The target is a DUF3052 domain-containing protein from Actinomycetota.

Target sequence: MSVISKLQIKPGQSVVVLGKPDDVQLEIEAAGDAAAADAVLAFVTTSGDLLGTDAQAALAAARRDALAWVAYPKGGKLGTDLNRDTLAAALSERGVRPVRQVAIDDTWSALRFRPGD

Starting nanobody binder, numbered sequentially along the chain: QVQLQESGGGLVQAGGSLRLSCTTSGFTSSTGLFSWFRQAPGEEREFVGEILWLVGATRYADSVKGRFTISRDNAKNTFYLQMNSLKTEDTAVYYCARPNWKKLGPGVDGYDPWGQGTQVTVSS

This is the structural model for those sequences.
Amino acid sequence: MSVISKLQIKPGQSVVVLGKPDDVQLEIEAAGDAAAADAVLAFVTTSGDLLGTDAQAALAAARRDALAWVAYPKGGKLGTDLNRDTLAAALSERGVRPVRQVAIDDTWSALRFRPGD
Amino acid sequence: QVQLQESGGGLVQAGGSLRLSCTTSGFTSSTGLFSWFRQAPGEEREFVGEILWLVGATRYADSVKGRFTISRDNAKNTFYLQMNSLKTEDTAVYYCARPNWKKLGPGVDGYDPWGQGTQVTVSS
Repeated sequence: MSVISKLQIKPGQSVVVLGKPDDVQLEIEAAGDAAAADAVLAFVTTSGDLLGTDAQAALAAARRDALAWVAYPKGGKLGTDLNRDTLAAALSERGVRPVRQVAIDDTWSALRFRPGD
Repeated sequence: QVQLQESGGGLVQAGGSLRLSCTTSGFTSSTGLFSWFRQAPGEEREFVGEILWLVGATRYADSVKGRFTISRDNAKNTFYLQMNSLKTEDTAVYYCARPNWKKLGPGVDGYDPWGQGTQVTVSS
């Protein structure tokens, strides 16, 4: 299953990818304004990145119920202090709720967020 | 009901240090984002810094980077603003606040609740 299919991105939807490392391969033509995109995929490496502009854009997308994904390193890779549970908990108090996790590659997973209750 | 209360304000000479506290109550657990703001006379409230409680990540306004540090103490439901190398320009009423994601608005309009404020005066 392709990464695009795992991320639930349909043909014709606009996608913005933020903070993606150069060595991550996505078959996604990303362009445009995150505030208007149908999908936003933001890469965060450490907990400090959760307060940055890329994470804020993904949270704003989640609050308007766009396809919002936050990618983080699996298994402590890249020196991360994040995991699925800490990422989910940290963002759940910011007006969103986690709904799905997928693997992007051997290093990265992504967690999808929707508007909180 | 969530409540915030600042303490620790006072008079300090330029170059000195001061630690402010914000005690939180009415939470089932202290989680989420907690912020410090300040307001000088005749000015609007300005962002100072914030902490994402669970993971300890912090962010600061450029004007205070390297001089101010935010921390928290889970056992006391309290977070702190450690202010070092204080300048006369830091004179203000300091507030703690939480963002409320259900409110729409720029800057301070997105925050609720607010503390009552604590005065910090830096003399030359």

All structures and binding changes described here are computational predictions, not experimental observations.

Is Lys102Arg predicted to compromise binding relative to the starting design? No, it roughly matches it. The binder's Lys102, in CDR3, only grazes the target's Asp117, whereas arginine hydrogen-bonds to that residue's backbone. The new bond brings no clear benefit, so the starting design stays.

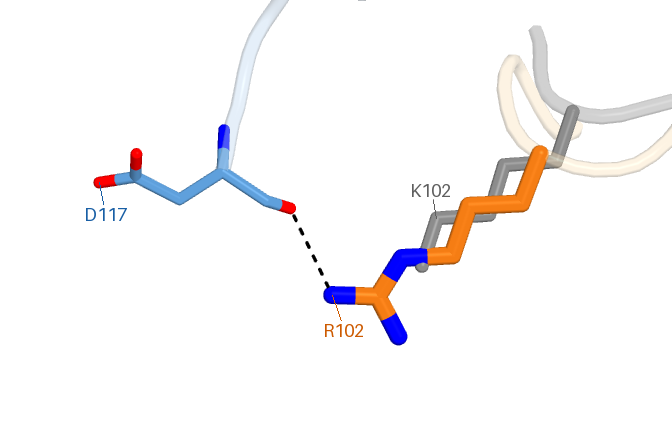
Lys102Arg near the target's Asp117, with the old side chain gray, the new one orange and the target blue. Each close-up shows one of several predicted models, with close polar atoms joined by dashes; the text goes by what most predictions agree on, which may be fewer bonds.

True or false: Thr58His would cost the binder some of its predicted binding. True, much of it is lost. Thr58, in CDR2, makes only glancing contact with the target's Leu51, yet with histidine the binder cannot be placed reliably on the target. So slight a contact does not explain so large a loss.

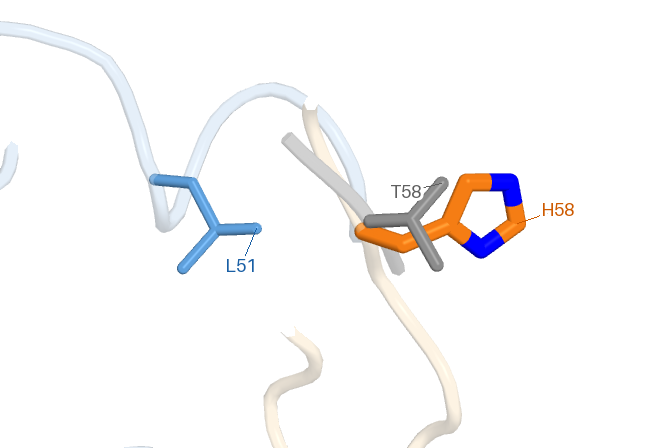
Thr58His beside the target's Leu51.

Thr58Trp: keep or toss, for predicted binding? Toss; binding worsens sharply. Threonine's light touch on the target's Leu51 again gives way to an uncertain binding position. The two results suggest that a bulky ring suits this part of CDR2 less well than a small, branched side chain.

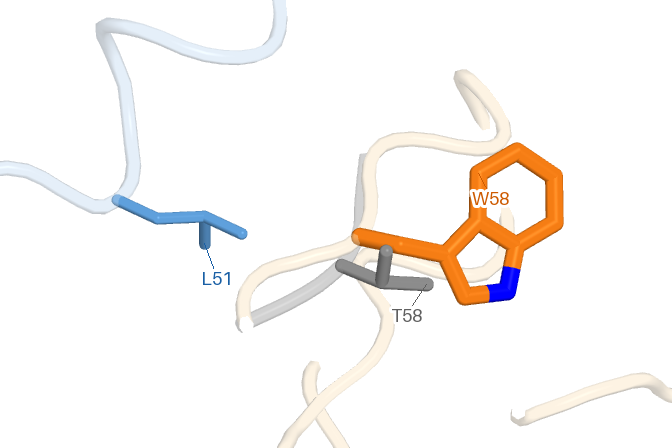
Thr58Trp beside the target's Leu51.

Does Leu52Phe + Thr58Met compromise modelled binding? Yes, severely. The binder's Leu52 normally rests against the target's hydrophobic Leu50 and Leu51, while Thr58 skims Leu51. With both enlarged, no dependable complex emerges, and the blame cannot be divided between the changes.

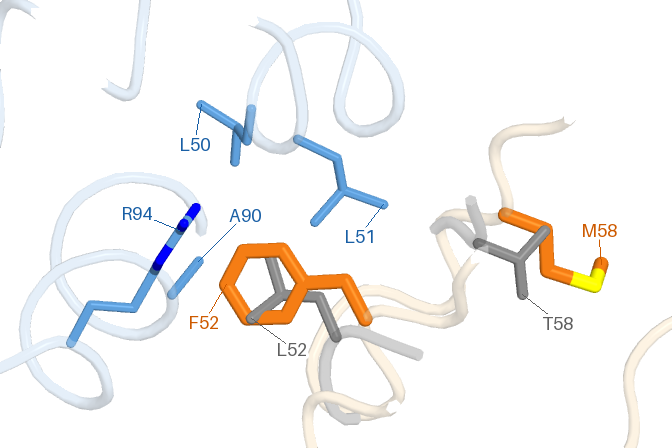
Leu52Phe + Thr58Met with the target's Leu50, Leu51, Ala90 and Arg94.

True or false: Leu52Ile is expected to weaken binding. True, and by a lot. Leucine's packing against the target's Leu50 and Leu51 is replaced by no well-defined arrangement. Isoleucine is just as large and similarly hydrophobic but branches closer to the backbone, so shape probably matters here.

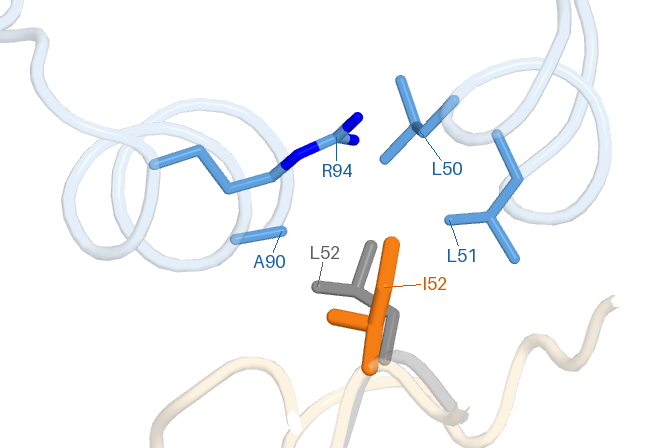
Leu52Ile with the target's Leu50, Leu51, Ala90 and Arg94.

Leu33His: keep or toss? Toss; predicted binding worsens. Leu33, in CDR1, barely reaches the target's Leu51 and Arg94, while histidine packs against Leu51. Closer contact need not be better contact, and a polar ring may be a poor partner for that hydrophobic side chain.

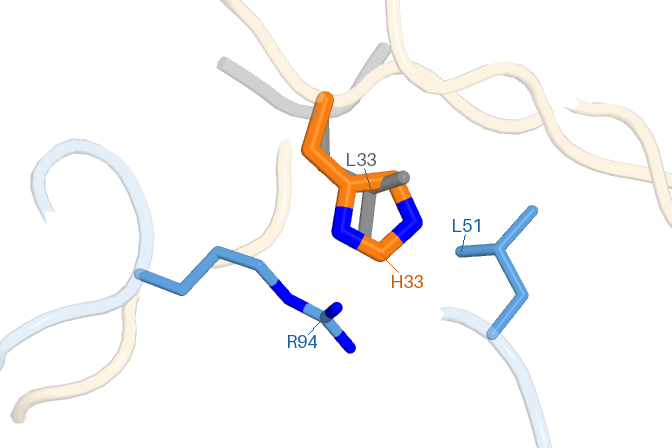
Leu33His near the target's Leu51 and Arg94.

Does Val55Leu compromise predicted binding? No, it is an improvement, and this variant becomes the best design so far. Val55, in CDR2, lies against the target's Ser47; the longer leucine keeps that contact and also reaches the target's Thr86.

Elsewhere, the binder's Thr31 trades packing on the target's Glu93 for packing on Ala89 and a hydrogen bond to its backbone. The binder's Gly32 gains a backbone hydrogen bond to Glu93, while its Leu52 stops packing against the target's Leu51. The gain may reflect this resettling as well as the longer reach.

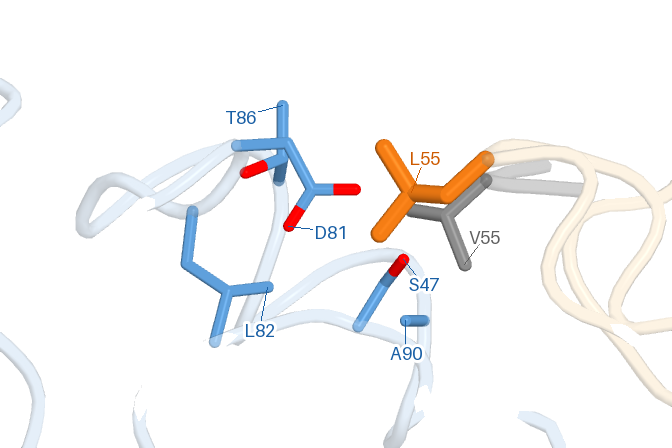
Val55Leu with the target's Ser47, Leu82, Thr86 and Ala90.

True or false: Gly105Ala would cost some predicted binding. False; binding is retained at about the same level. Neither residue at this CDR3 position makes lasting contact with the target, and the best design so far stays as it is.

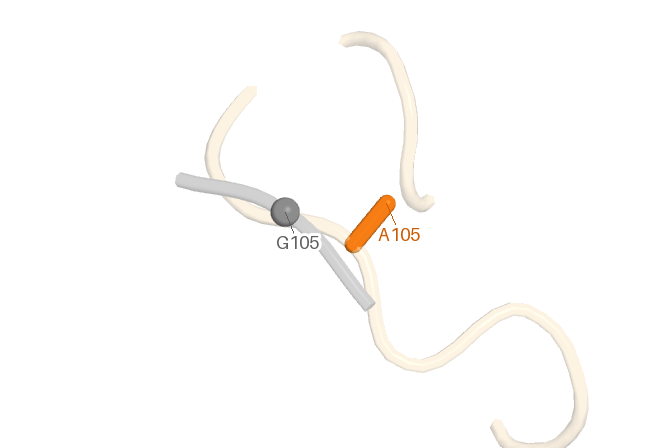
Gly105Ala, with no target residue close enough to be drawn.

Leu55His: keep or toss, going by computed binding? Toss; binding is far worse. Leucine sits against the target's Ser47 and Thr86, but the histidine variant finds no convincing fit. Although both partners carry hydroxyl groups, the site seems to prefer a flexible aliphatic chain to a polar ring.

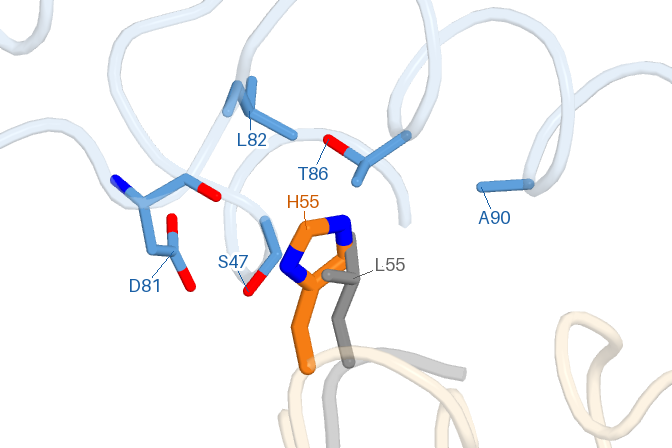
Leu55His with the target's Ser47, Leu82, Thr86 and Ala90.

Does Thr31Ser + Leu55Ile + Trp101Phe compromise predicted binding relative to the best design so far? Yes, greatly. The binder's Thr31 hydrogen-bonds to the target's Ala89 and Glu93, its Leu55 meets the target's Ser47 and Thr86, and its Trp101 covers the target's Arg63, Arg94 and Gly95. Each change looks conservative, but together they leave no reliable complex, and none can be singled out.

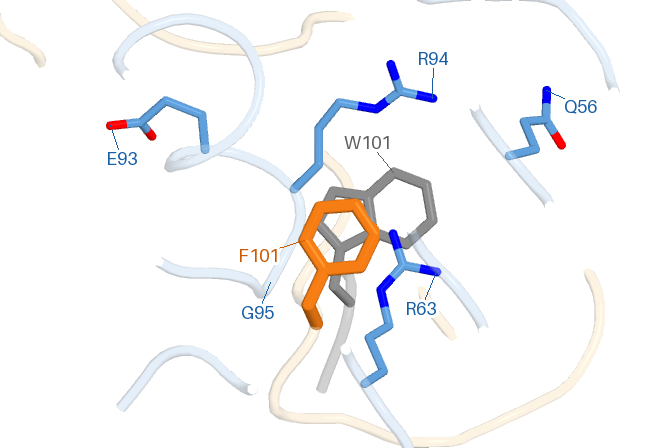
Trp101Phe with the target's Arg63, Glu93, Arg94 and Gly95.

True or false: Arg98Ala would reduce modelled binding. True, and the loss is large. Arg98, in CDR3, forms a salt bridge with the target's Glu93, whereas alanine makes no steady contact. The binder's Thr31 also loses its hold on the target's Ala89, and its Gly32 loses the bond to Glu93. The charge pair may therefore help keep CDR1 in place.

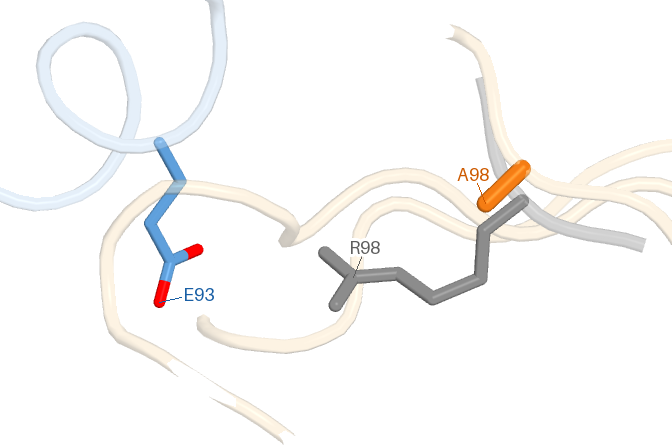
Arg98Ala beside the target's Glu93.

Ser29Phe + Glu50Ser: keep or toss? Toss; predicted binding falls steeply. The binder's Ser29 and Glu50 only brush the target's Glu93 and Leu51, respectively, yet the variant has no trustworthy placement. These faint contacts do not reveal why, or which change is responsible.

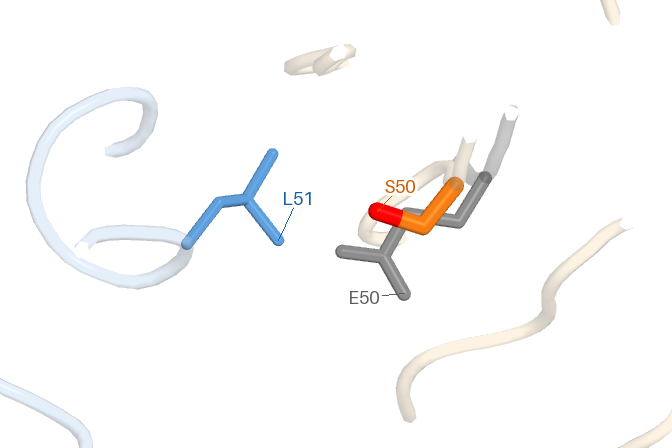
Glu50Ser beside the target's Leu51.

Is Ala57Val expected to compromise binding? Yes, it does. Ala57, in CDR2, touches the target's Ser47, and valine extends that packing to Gly48 and Leu51. Other packing appears too: the binder's Thr31, Leu52 and Leu55 meet the target's Glu93, Arg94 and Ala90, respectively. However, Thr31 loses its hydrogen bond and packing with the target's Ala89, and Leu55 leaves the target's Thr86. Those losses may outweigh the gains.

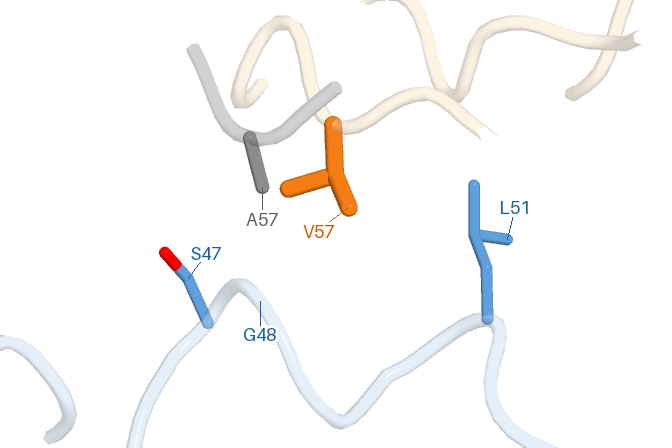
Ala57Val with the target's Ser47, Gly48 and Leu51.

True or false: Ala57Val + Pro99Glu would cost the binder some predicted binding. False; it gains binding, and both changes are carried forward. Pro99, in CDR3, has no stable target contact, but glutamate forms salt bridges with the target's Arg63 and Arg94 and packs against the latter.

Val57 again spans the target's Ser47, Gly48 and Leu51. The surrounding shifts recur, except that the binder's Leu55 gives up Ser47 instead of Thr86. Since Ala57Val alone is harmful, the improvement points to Pro99Glu, probably because its negative charge complements the arginines.

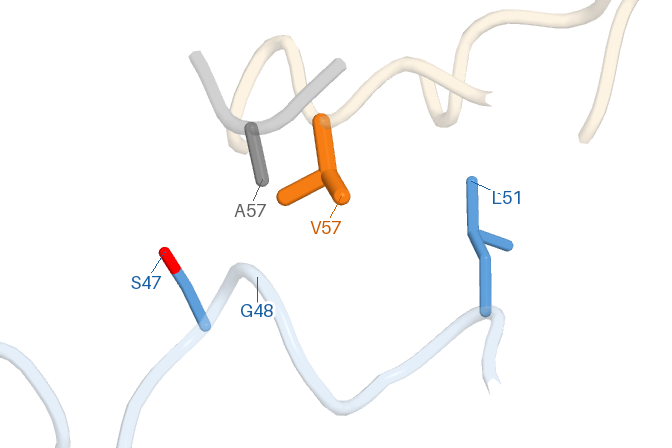
Ala57Val in the paired variant, with the target's Ser47, Gly48 and Leu51.

Thr58Phe + Trp101Tyr: keep or toss, for modelled binding? Toss; binding worsens. Phenylalanine, like threonine, scarcely meets the target's Leu51, and tyrosine retains tryptophan's packing on the target's Arg94 and Gly95. The binder's Leu33, though, loses its packing against Leu51. That loss, the added bulk at 58 or the smaller ring at 101 could contribute, but this variant cannot separate them.

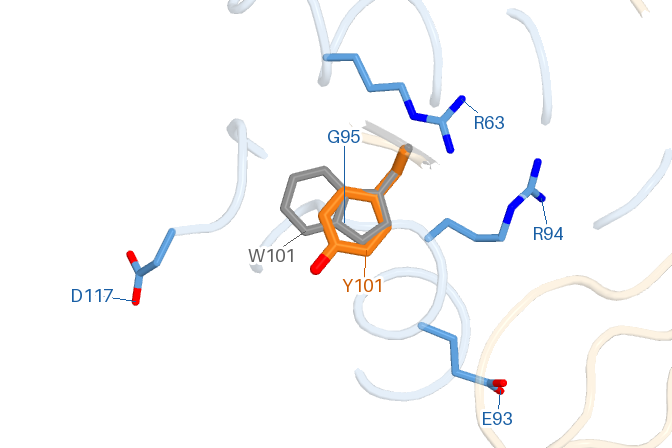
Trp101Tyr with the target's Arg63, Glu93, Arg94, Gly95 and Asp117.

Does Thr31Arg + Lys102Arg + Gly105Ala compromise computed binding? No, it improves it, and all three changes join the best design so far. Where the binder's Thr31 packs against the target's Glu93, Arg31 hydrogen-bonds to it through its own backbone. Arg102 bonds to the backbone of the target's Asp117, where lysine has no steady contact, and binder position 105 still makes none.

Lys102Arg and Gly105Ala are each neutral in earlier designs, which hints at a role for Thr31Arg. It is not tested alone, however, so the credit belongs to the combination.

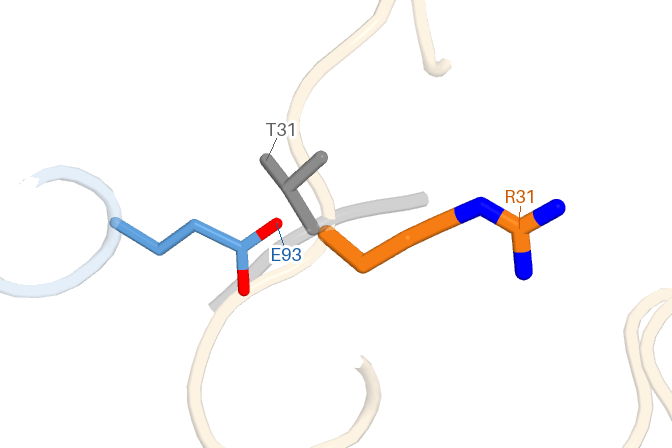
Thr31Arg beside the target's Glu93.

True or false: Glu50Trp + Glu99Trp would cost predicted binding. True, a great deal is lost. The binder's Glu50 lies against the target's Leu51, and its Glu99 pairs with the target's Arg63 and Arg94. With tryptophan at both positions, no credible binding arrangement remains. Lost salt bridges and crowding are both plausible causes, though neither change is isolated.

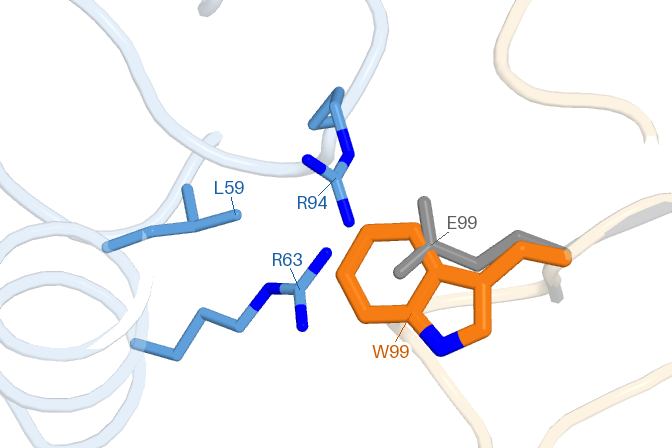
Glu99Trp, laid onto the earlier design's pose, with the target's Leu59, Arg63 and Arg94.

The best design overall carries Thr31Arg + Val55Leu + Ala57Val + Pro99Glu + Lys102Arg + Gly105Ala. It is predicted to bind far better than the starting nanobody, with a confidently modelled interface.

Final sequence: QVQLQESGGGLVQAGGSLRLSCTTSGFTSSRGLFSWFRQAPGEEREFVGEILWLLGVTRYADSVKGRFTISRDNAKNTFYLQMNSLKTEDTAVYYCARENWRKLAPGVDGYDPWGQGTQVTVSS

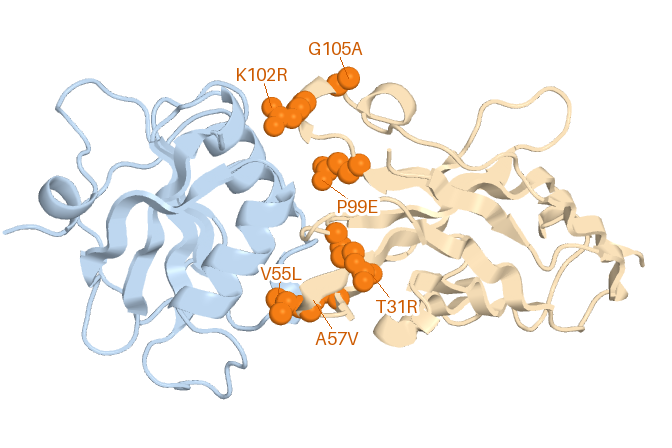
The final complex, with the target pale blue, the binder pale orange and the side chains that differ from the start as orange spheres.

Against this target, the predictions favor aliphatic packing combined with complementary charges. The binder's Leu33 and Leu52 meet the target's Leu51 and Arg94, with its Glu50 and Arg59 also resting on Leu51. Its Leu54 and Leu55 cover the target helix around Ala89 and Ala90. Its Val57 fits against the target's Ser47, Gly48 and Leu51, but is part of an improvement only alongside Glu99.

In CDR3, the predictions favor an acid at 99 facing the target's Arg63 and Arg94, and tryptophan at 101 over Arg94 and Gly95. They also favor keeping arginine at 98, although its salt bridge to the target's Glu93 is seen in an intermediate design and is not among the final contacts. The binder's backbone at 31 and 32 hydrogen-bonds to Glu93, and its Arg102 adds a bond to the target's Asp117 that does little alone.

The predictions disfavor histidine at binder positions 33 and 55, isoleucine at 52, bulky rings at 58 and alanine at 98. Smaller rings at 101 and tryptophans at 50 and 99 also fare poorly, though they are tested only in combinations. Shape and charge appear to be better guides here than added contact alone.